# Designing a minibinder for a DUF1048 protein

This site on a DUF1048 domain-containing protein from Bacillota poses a mixed chemical problem. Aromatic side chains lie among charged residues and loop backbone, so a binder has to cover greasy surface without stranding polar groups that would otherwise bond to water.

Target sequence: MNFWEKITGSDMTKEMKTFESRAKKLPADYQTAWKQINANLWPHSDFTGRNLMPILDGVLGLLEETAADGQRVQEVLGDDIKGFCSALAGEEGAKVLSRQVARAAQQ

Starting binder, 92 residues: MTKEEVMEEVKKEMYKAGLGSEPENYLNTFYLVRGAQVILEEAKSPEEALQLYKEALDEWPDYFKDEDLKLTEEQKQKAIQIFEETLKKLNQ

Here is the predicted structure of the unmutated complex.
């Protein structure tokens, strides 16, 4: 077993490939937002990276639902994607996501 | 810097560099950071850490055959450069 096999898991690679496949189906402005979310969220990963997988799944689900509703991505995510990602990575990340779902439903 | 601070600095600098192809370049960077952190934890000296990292990157193509996970030689050298520079800060 080589070095990388010892420290990586195929499950995380498969999860990310699934996320990227889902993201490719989004409208272009949502795909741009997905890239910005990843750029600002991955620096918050812990050693295992497992803290990010539920967060990424939740955000992608939000993007899918709101894109299907025809909303603009900025109305869902706001103007501060970096701040949004920092809040998602914190202990209250689930509350942040629930708040954005509620905000999107009121538009 | 303490060892813990160097580990965080490696993460910061590697994500800034964004090593790998889109869309998976963050996963590539994550694995490169984890590899550097594991090696830094286990190595007996900064010199050994750097050599082990170089040897590990020689194995990269055999494990990560997926086109989206491949690294060029230039990207591998950038990862090595980042690790080397942050290792110089250890215990300063």
């Amino acid at each position: 077993m080589n070095f990388w096999e010892k420290i990586t898991g195929s499950d995380m690679t498969k999860e990310m490939k699934t996320f990227e496949s889902r993201a490719k189906k989004l409208p272009a402005d949502y795909q741009t937002a997905w890239k910005q979310i990843n750029a600002n969220l991955w620096p918050h990963s812990d050693f295992t990276g497992r803290n990010l997988m539920p967060i990424l799944d939740g955000v992608l689900g939000l993007l899918e639902e709101t894109a299907a509703d025809g909303q603009r991505v900025q109305e869902v995510l706001g103007d501060d994607i970096k701040g949004f990602c920092s809040a998602l990575a914190g202990e209250e990340g689930a509350k942040v996501l629930s708040r954005q779902v509620a905000r999107a439903a009121q538009q | 810097m303490t060892k813990e601070e160097v580990m965080e600095e490696v993460k910061k600098e590697m994500y800034k560099a964004g090593l790998g192809s889109e869309p998976e370049n963050y996963l590539n960077t994550f694995y490169l950071v984890r590899g550097a952190q594991v090696i830094l934890e286990e190595a007996k000296s900064p010199e050994e850490a750097l050599q082990l990292y170089k040897e590990a990157l020689d194995e990269w193509p055999d494990y990560f055959k997926d086109e989206d996970l491949k690294l060029t030689e230039e990207q591998k050298q950038k990862a090595i450069q980042i690790f080397e520079e942050t290792l110089k800060k250890l215990n300063q």

All structures and changes in binding here are computed by a model that assesses predicted interfaces, not measured. Each candidate edits the best binder so far, called the parent sequence, and is compared with it.

## 1. Binder Tyr15

Changing tyrosine 15 to phenylalanine leaves predicted affinity about the same. Either ring, projecting from helix 1, rests against target Trp42 and Pro43, so the hydroxyl appears dispensable in this background. The parent sequence keeps tyrosine.

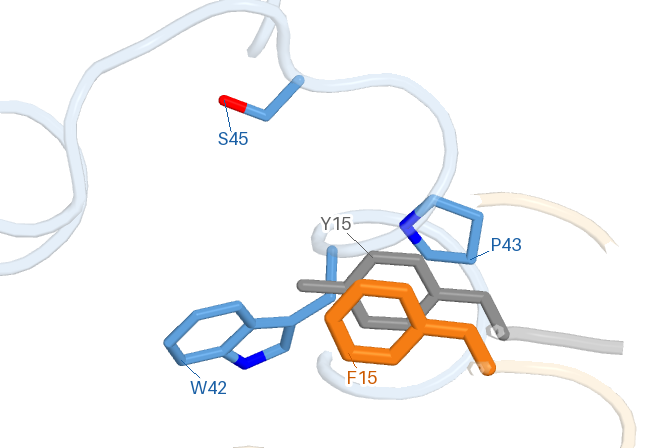
Tyrosine 15 to phenylalanine near target Trp42, Pro43 and Ser45, with the old side chain gray, the new one orange and target residues blue. In every panel, a dashed line is a polar contact in that particular model; the description keeps to bonds found in a majority of the models.

## 2. Binder Gly20

With glycine 20 to alanine, computed binding is essentially unchanged. Neither residue at this loop position makes lasting contact with the target, and the edit is dropped.

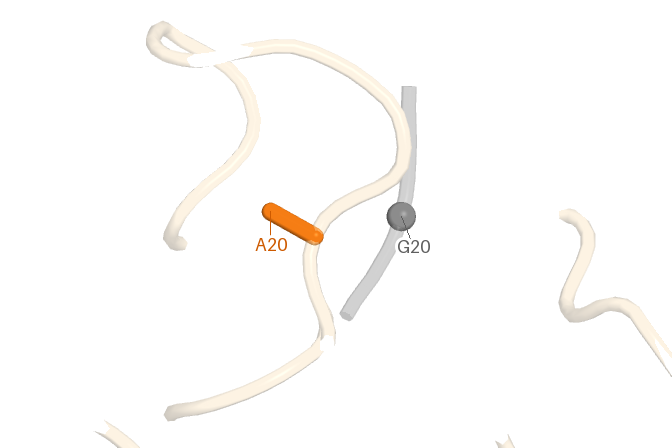
Glycine 20 to alanine, with no target residue close enough to draw.

## 3. Binder Tyr26 and Phe83

Combining tyrosine 26 to glutamine with phenylalanine 83 to tyrosine increases predicted affinity. On helix 2, Gln26 keeps the old ring's contacts with target Asn38 and Trp42 but loses Ala39. Position 83, on helix 4, stays off the interface.

Elsewhere, binder Glu22 gains a salt bridge to target Lys35, and binder Met7 and Lys11 reach target Phe47. This comparison cannot divide the credit, and both edits carry forward.

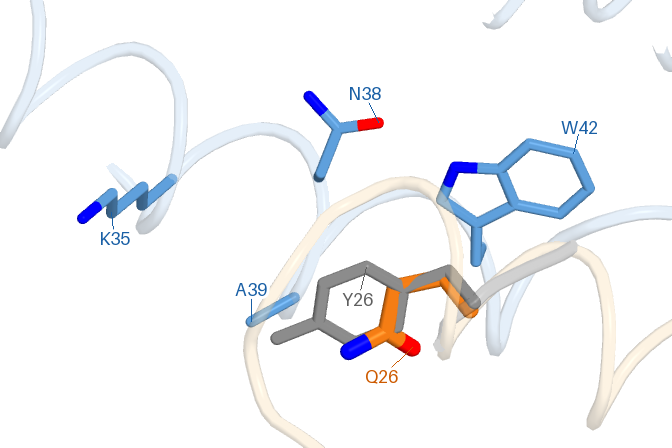
Tyrosine 26 to glutamine beside target Lys35, Asn38, Ala39 and Trp42.

## 4. Binder Pro61

The proline 61 to leucine candidate scores below the parent sequence. Proline in helix 3 lies against target Trp4, whereas leucine makes no consistent contact, although binder Tyr63 now reaches that indole. Proline's constrained backbone may help shape this stretch, and it stays.

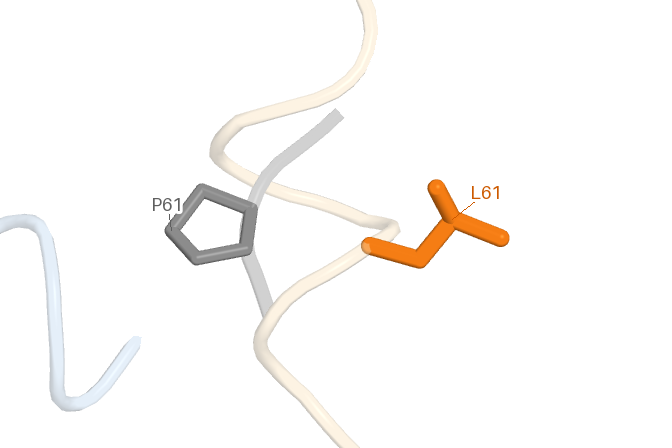
Proline 61 to leucine, with the old binder laid onto the new pose and no target residue near enough to draw.

## 5. Binder Glu22 and Leu57

Computed binding goes down sharply with glutamate 22 to arginine plus leucine 57 to glutamine. No reliable bound arrangement emerges, so only the old contacts offer clues. Arginine puts a positive charge where a loop glutamate pairs with target Lys35, while glutamine puts a polar amide where helix 3 covers target Trp4. Either could hurt, and neither is kept.

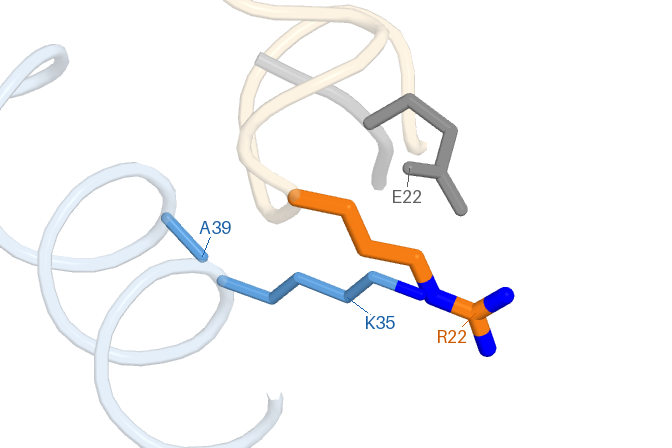
Glutamate 22 to arginine near target Lys35 and Ala39, with the variant laid onto the earlier design's pose.

## 6. Binder Lys11

After lysine 11 to alanine, the binder is predicted to bind more weakly. Lysine reaches from helix 1 to hydrogen-bond with the backbone of target Pro43 and Ser45, and also touches Phe47. Alanine has neither the length nor the donor group, and loses these contacts, which probably explains the decline. Lysine stays.

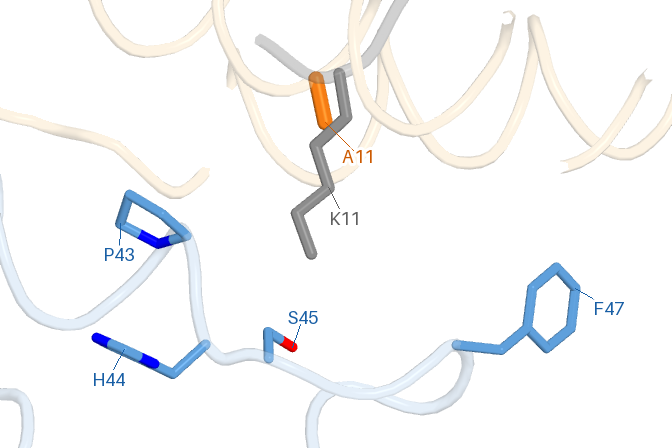
Lysine 11 to alanine by target Pro43, His44, Ser45 and Phe47.

## 7. Binder Tyr15 and Phe30

Pairing tyrosine 15 to tryptophan with phenylalanine 30 to glutamate decreases predicted affinity. Trp15 preserves the contacts with target Trp42 and Pro43. On helix 2, Glu30 still touches target Trp42 but trades packing on Met12 and Phe47 for hydrogen bonds to Ser45 and the Thr48 and Gly49 backbone.

Those bonds may not repay the cost of stripping water from a carboxylate, though the bulkier Trp15 could also contribute. Both edits are dropped.

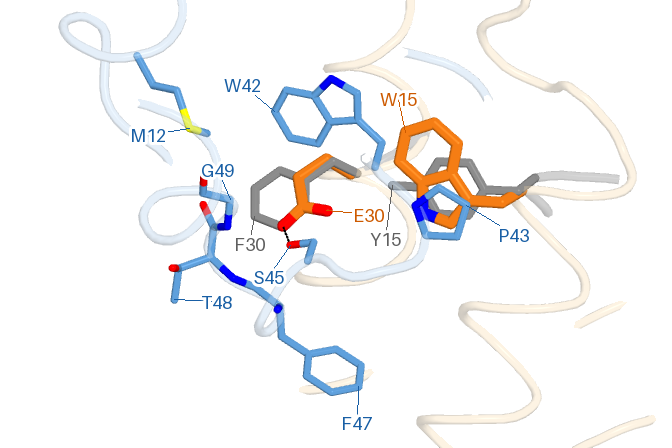
Phenylalanine 30 to glutamate and tyrosine 15 to tryptophan among target Met12, Trp42, Pro43 and Phe47.

## 8. Binder Pro23 and Arg34

A candidate carrying proline 23 to glutamine and arginine 34 to phenylalanine scores far below the parent sequence. Both sit in helix 2. Gln23 loses proline's contact with target Asn38 and only grazes target Lys24. Phe34 keeps target Ile7 and adds Phe47, but binder Glu22 loses its salt bridge. The extra aromatic packing does not rescue the pair, which is discarded.

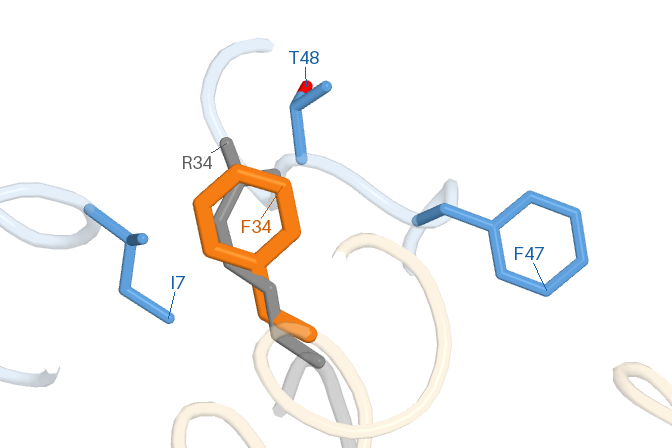
Arginine 34 to phenylalanine near target Ile7, Phe47 and Thr48.

## 9. Binder Asn28

With asparagine 28 to methionine, computed binding goes up. Neither side chain at this helix 2 position steadily touches the target. Binder Tyr63 gains target Trp4 while binder Val38 loses target Phe3, an exchange that does not clearly explain the result. Methionine favors helices more than asparagine does, so the benefit may be internal. Met28 joins the parent sequence.

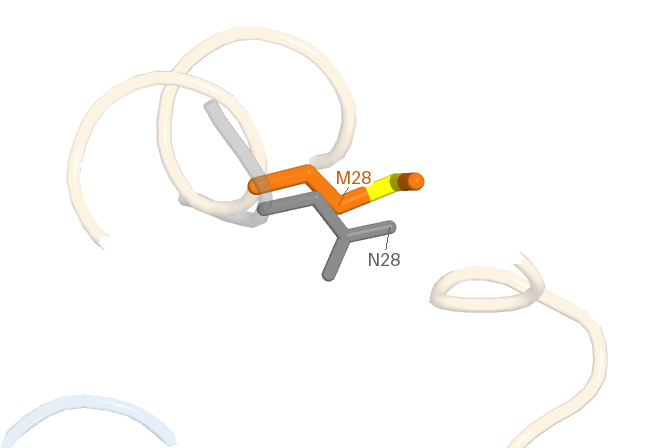
Asparagine 28 to methionine, with no target residue within drawing range.

## 10. Binder Tyr15 and Tyr63

Predicted affinity decreases steeply when tyrosine 15 to valine accompanies tyrosine 63 to arginine. The model cannot place this candidate with confidence. In the parent sequence, Tyr15 covers target Trp42 and Pro43, while Tyr63 on helix 3 lies against target Asn2, Trp4 and Glu5 and hydrogen-bonds to Thr8. Removing both rings plausibly loosens separate patches at once, so both tyrosines remain.

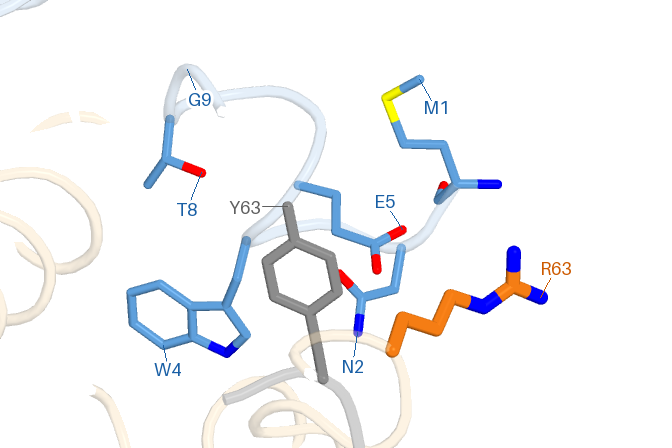
Tyrosine 63 to arginine near target Asn2, Trp4, Glu5 and Thr8.

## 11. Binder Gln26

Reverting glutamine 26 to tyrosine gives a candidate that scores below the parent sequence. Both residues touch target Asn38, Ala39 and Trp42 here, but with tyrosine, binder Glu22 and Pro23 stop packing against target Lys35. The slimmer amide may let those neighbors settle closer. This single edit supports glutamine's role in candidate 3, and Gln26 stays.

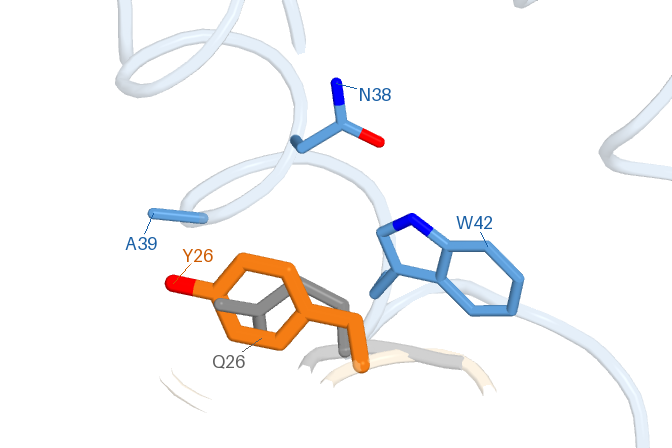
Glutamine 26 to tyrosine against target Asn38, Ala39 and Trp42.

## 12. Binder Leu32 and Lys76

With leucine 32 to isoleucine and lysine 76 to arginine, the binder is predicted to bind more tightly. Ile32 on helix 2 just brushes target Trp4, which leucine does not, and position 76 on helix 4 remains clear of the target.

Binder Tyr15 gains a hydrogen bond to the target's Trp42 backbone, and binder Phe30 reaches target Ser45. Target Phe47 exchanges binder Met7, Glu8 and Lys11 for Arg34. This suggests a subtle reseating that cannot be assigned to either edit alone. Both carry forward.

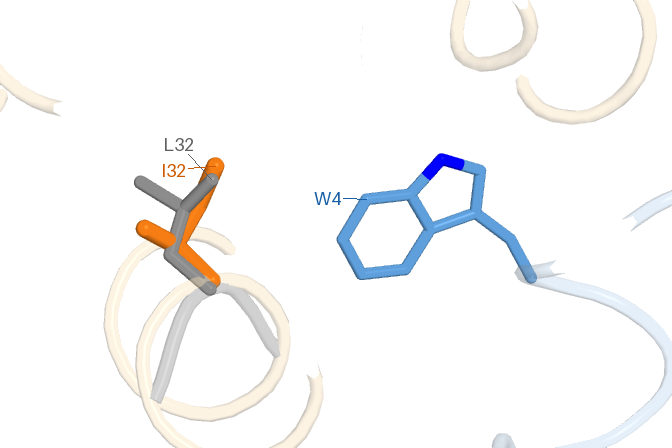
Leucine 32 to isoleucine near target Trp4.

## 13. Binder Lys11 and Phe30

Together, lysine 11 to methionine and phenylalanine 30 to histidine send computed binding far down. Methionine cannot donate lysine's hydrogen bonds and only skims target Pro43 and Ser45. His30 retains target Trp42 and bonds to the Thr48 backbone, but loses Met12 and Phe47, among others. As in candidate 7, polar bonding at position 30 comes with less hydrophobic coverage. Neither edit is kept.

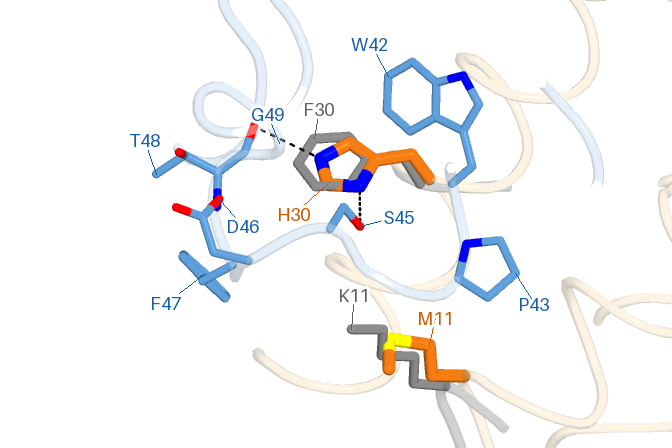
Phenylalanine 30 to histidine and lysine 11 to methionine near target Trp42, Pro43, Ser45 and Thr48.

## 14. Binder Glu24 and Leu57

Glutamate 24 to proline with leucine 57 to glutamate produces a large decrease in predicted affinity. No dependable complex is modelled. Proline removes a like charge beside target Glu20, but may strain the start of helix 2. Glutamate puts a charge where leucine covers target Trp4. The effects cannot be separated, and the parent sequence stands.

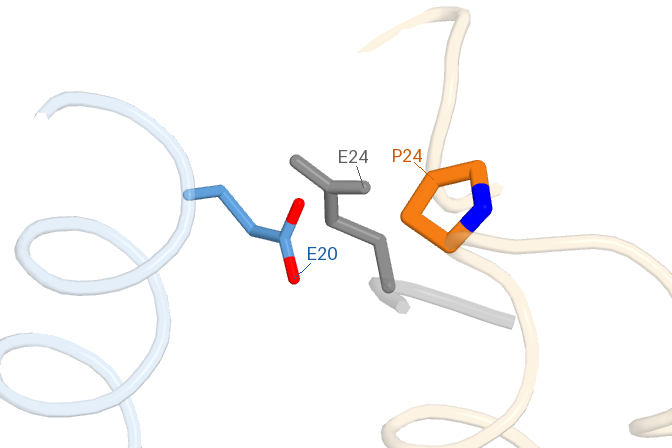
Glutamate 24 to proline beside target Glu20.

## 15. Binder Leu27 and Gln37

The candidate with leucine 27 to methionine and glutamine 37 to asparagine is predicted to bind much more weakly. Along helix 2, Met27 keeps target Met16 and Trp42 but loses Thr13, while Asn37 engages target Phe47 more fully than glutamine. Helix 1 regains Phe47 too, yet binder Glu22 loses its salt bridge to target Lys35. The binder may be shifting toward Phe47 at the expense of other contacts. Both edits are dropped.

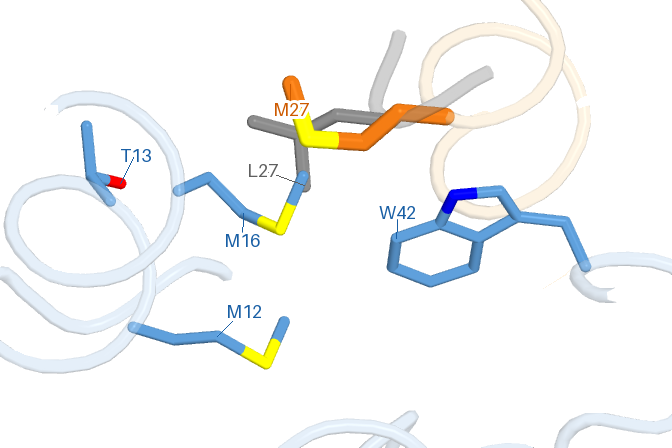
Leucine 27 to methionine among target Met12, Thr13, Met16 and Trp42.

## 16. Binder Tyr15

On its own, tyrosine 15 to methionine scores far below the parent sequence. Methionine makes only glancing contact with target Trp42 and Pro43, and the hydrogen bond to the Trp42 backbone disappears. Since phenylalanine is tolerated in candidate 1, the flat ring probably matters more than the hydroxyl, although the backgrounds differ. Tyr15 stays.

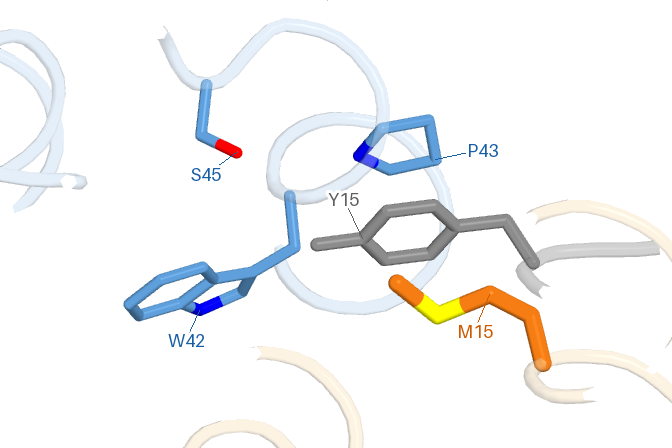
Tyrosine 15 to methionine near target Trp42, Pro43 and Ser45.

## 17. Binder Leu57

Computed binding goes down substantially with leucine 57 to methionine. Methionine still touches target Trp4, and binder Tyr63 and Phe64 even gain contacts with target Thr8, so the contacts do not explain the drop. Given the earlier glutamine and glutamate candidates, leucine's branched shape may matter as well as its hydrophobicity. It is retained.

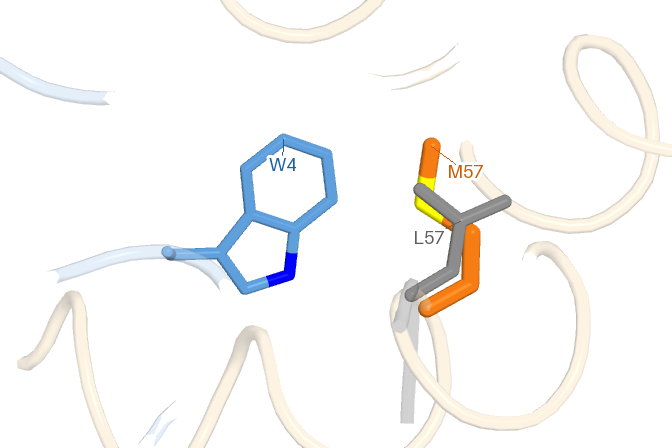
Leucine 57 to methionine against target Trp4.

## 18. Binder Pro23 and Gln26

Predicted affinity decreases greatly with proline 23 to asparagine and glutamine 26 to phenylalanine. Asn23 gives up proline's packing on target Glu20, Lys35 and Asn38. Phe26 keeps glutamine's partners, but binder Glu22 separates from target Lys35. The result echoes candidates 8 and 11, so both edits may contribute, and neither is kept.

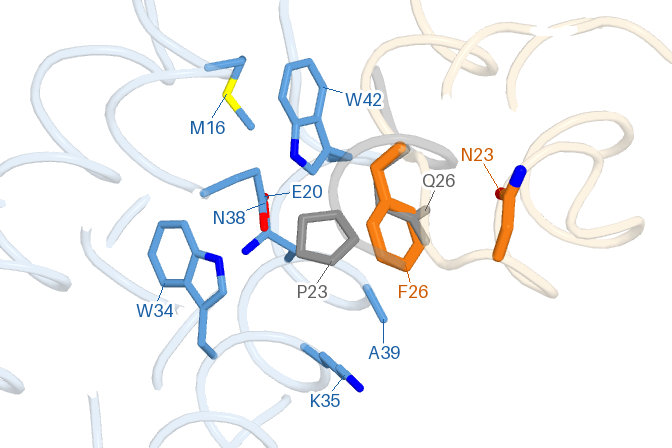
Glutamine 26 to phenylalanine and proline 23 to asparagine near target Glu20, Lys35, Asn38 and Trp42.

## What the predictions favor

Candidate 12 is the best overall, with a confidently modelled interface and predicted affinity far above the starting binder's. It carries Gln26, Met28, Ile32, Arg76 and Tyr83.

Final binder: MTKEEVMEEVKKEMYKAGLGSEPENQLMTFYIVRGAQVILEEAKSPEEALQLYKEALDEWPDYFKDEDLKLTEEQRQKAIQIYEETLKKLNQ

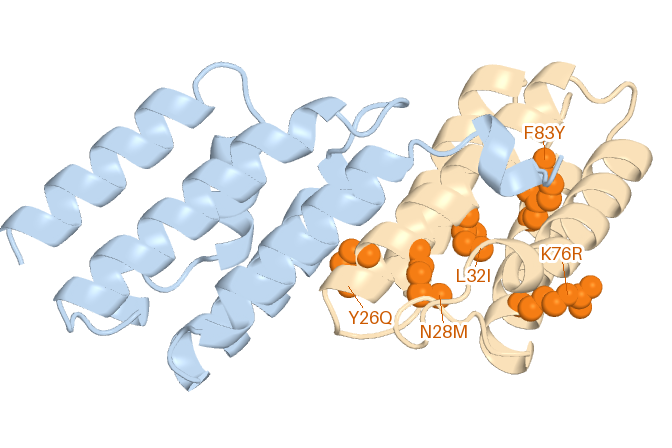
The final complex, with the target pale blue, the binder pale orange and side chains that differ from the start as orange spheres.

Single edits give the firmest guidance. The predictions favor an aromatic ring at binder position 15 against target Trp42 and Pro43, and a long hydrogen-bond donor, Lys11, for the Pro43 and Ser45 backbone. They prefer glutamine to tyrosine at 26 beside target Asn38, methionine to asparagine at 28, and keeping Leu57 and Pro61. In the final model, binder Ala56, Leu57, Trp60, Tyr63 and Phe64 cluster around target Trp4.

Paired edits more tentatively support binder Phe30 across target Met12, Trp42 and Phe47, Leu27 against target Thr13 and Met16, and rigid Pro23 beside an acidic Glu22 that pairs with target Lys35.

The predictions argue against polar residues at binder positions 30 and 57, and against methionine as a stand-in for Tyr15 or Leu57. Extra contact with target Phe47 is also a poor guide, since it appears in much lower-scoring candidates that lose the Lys35 salt bridge.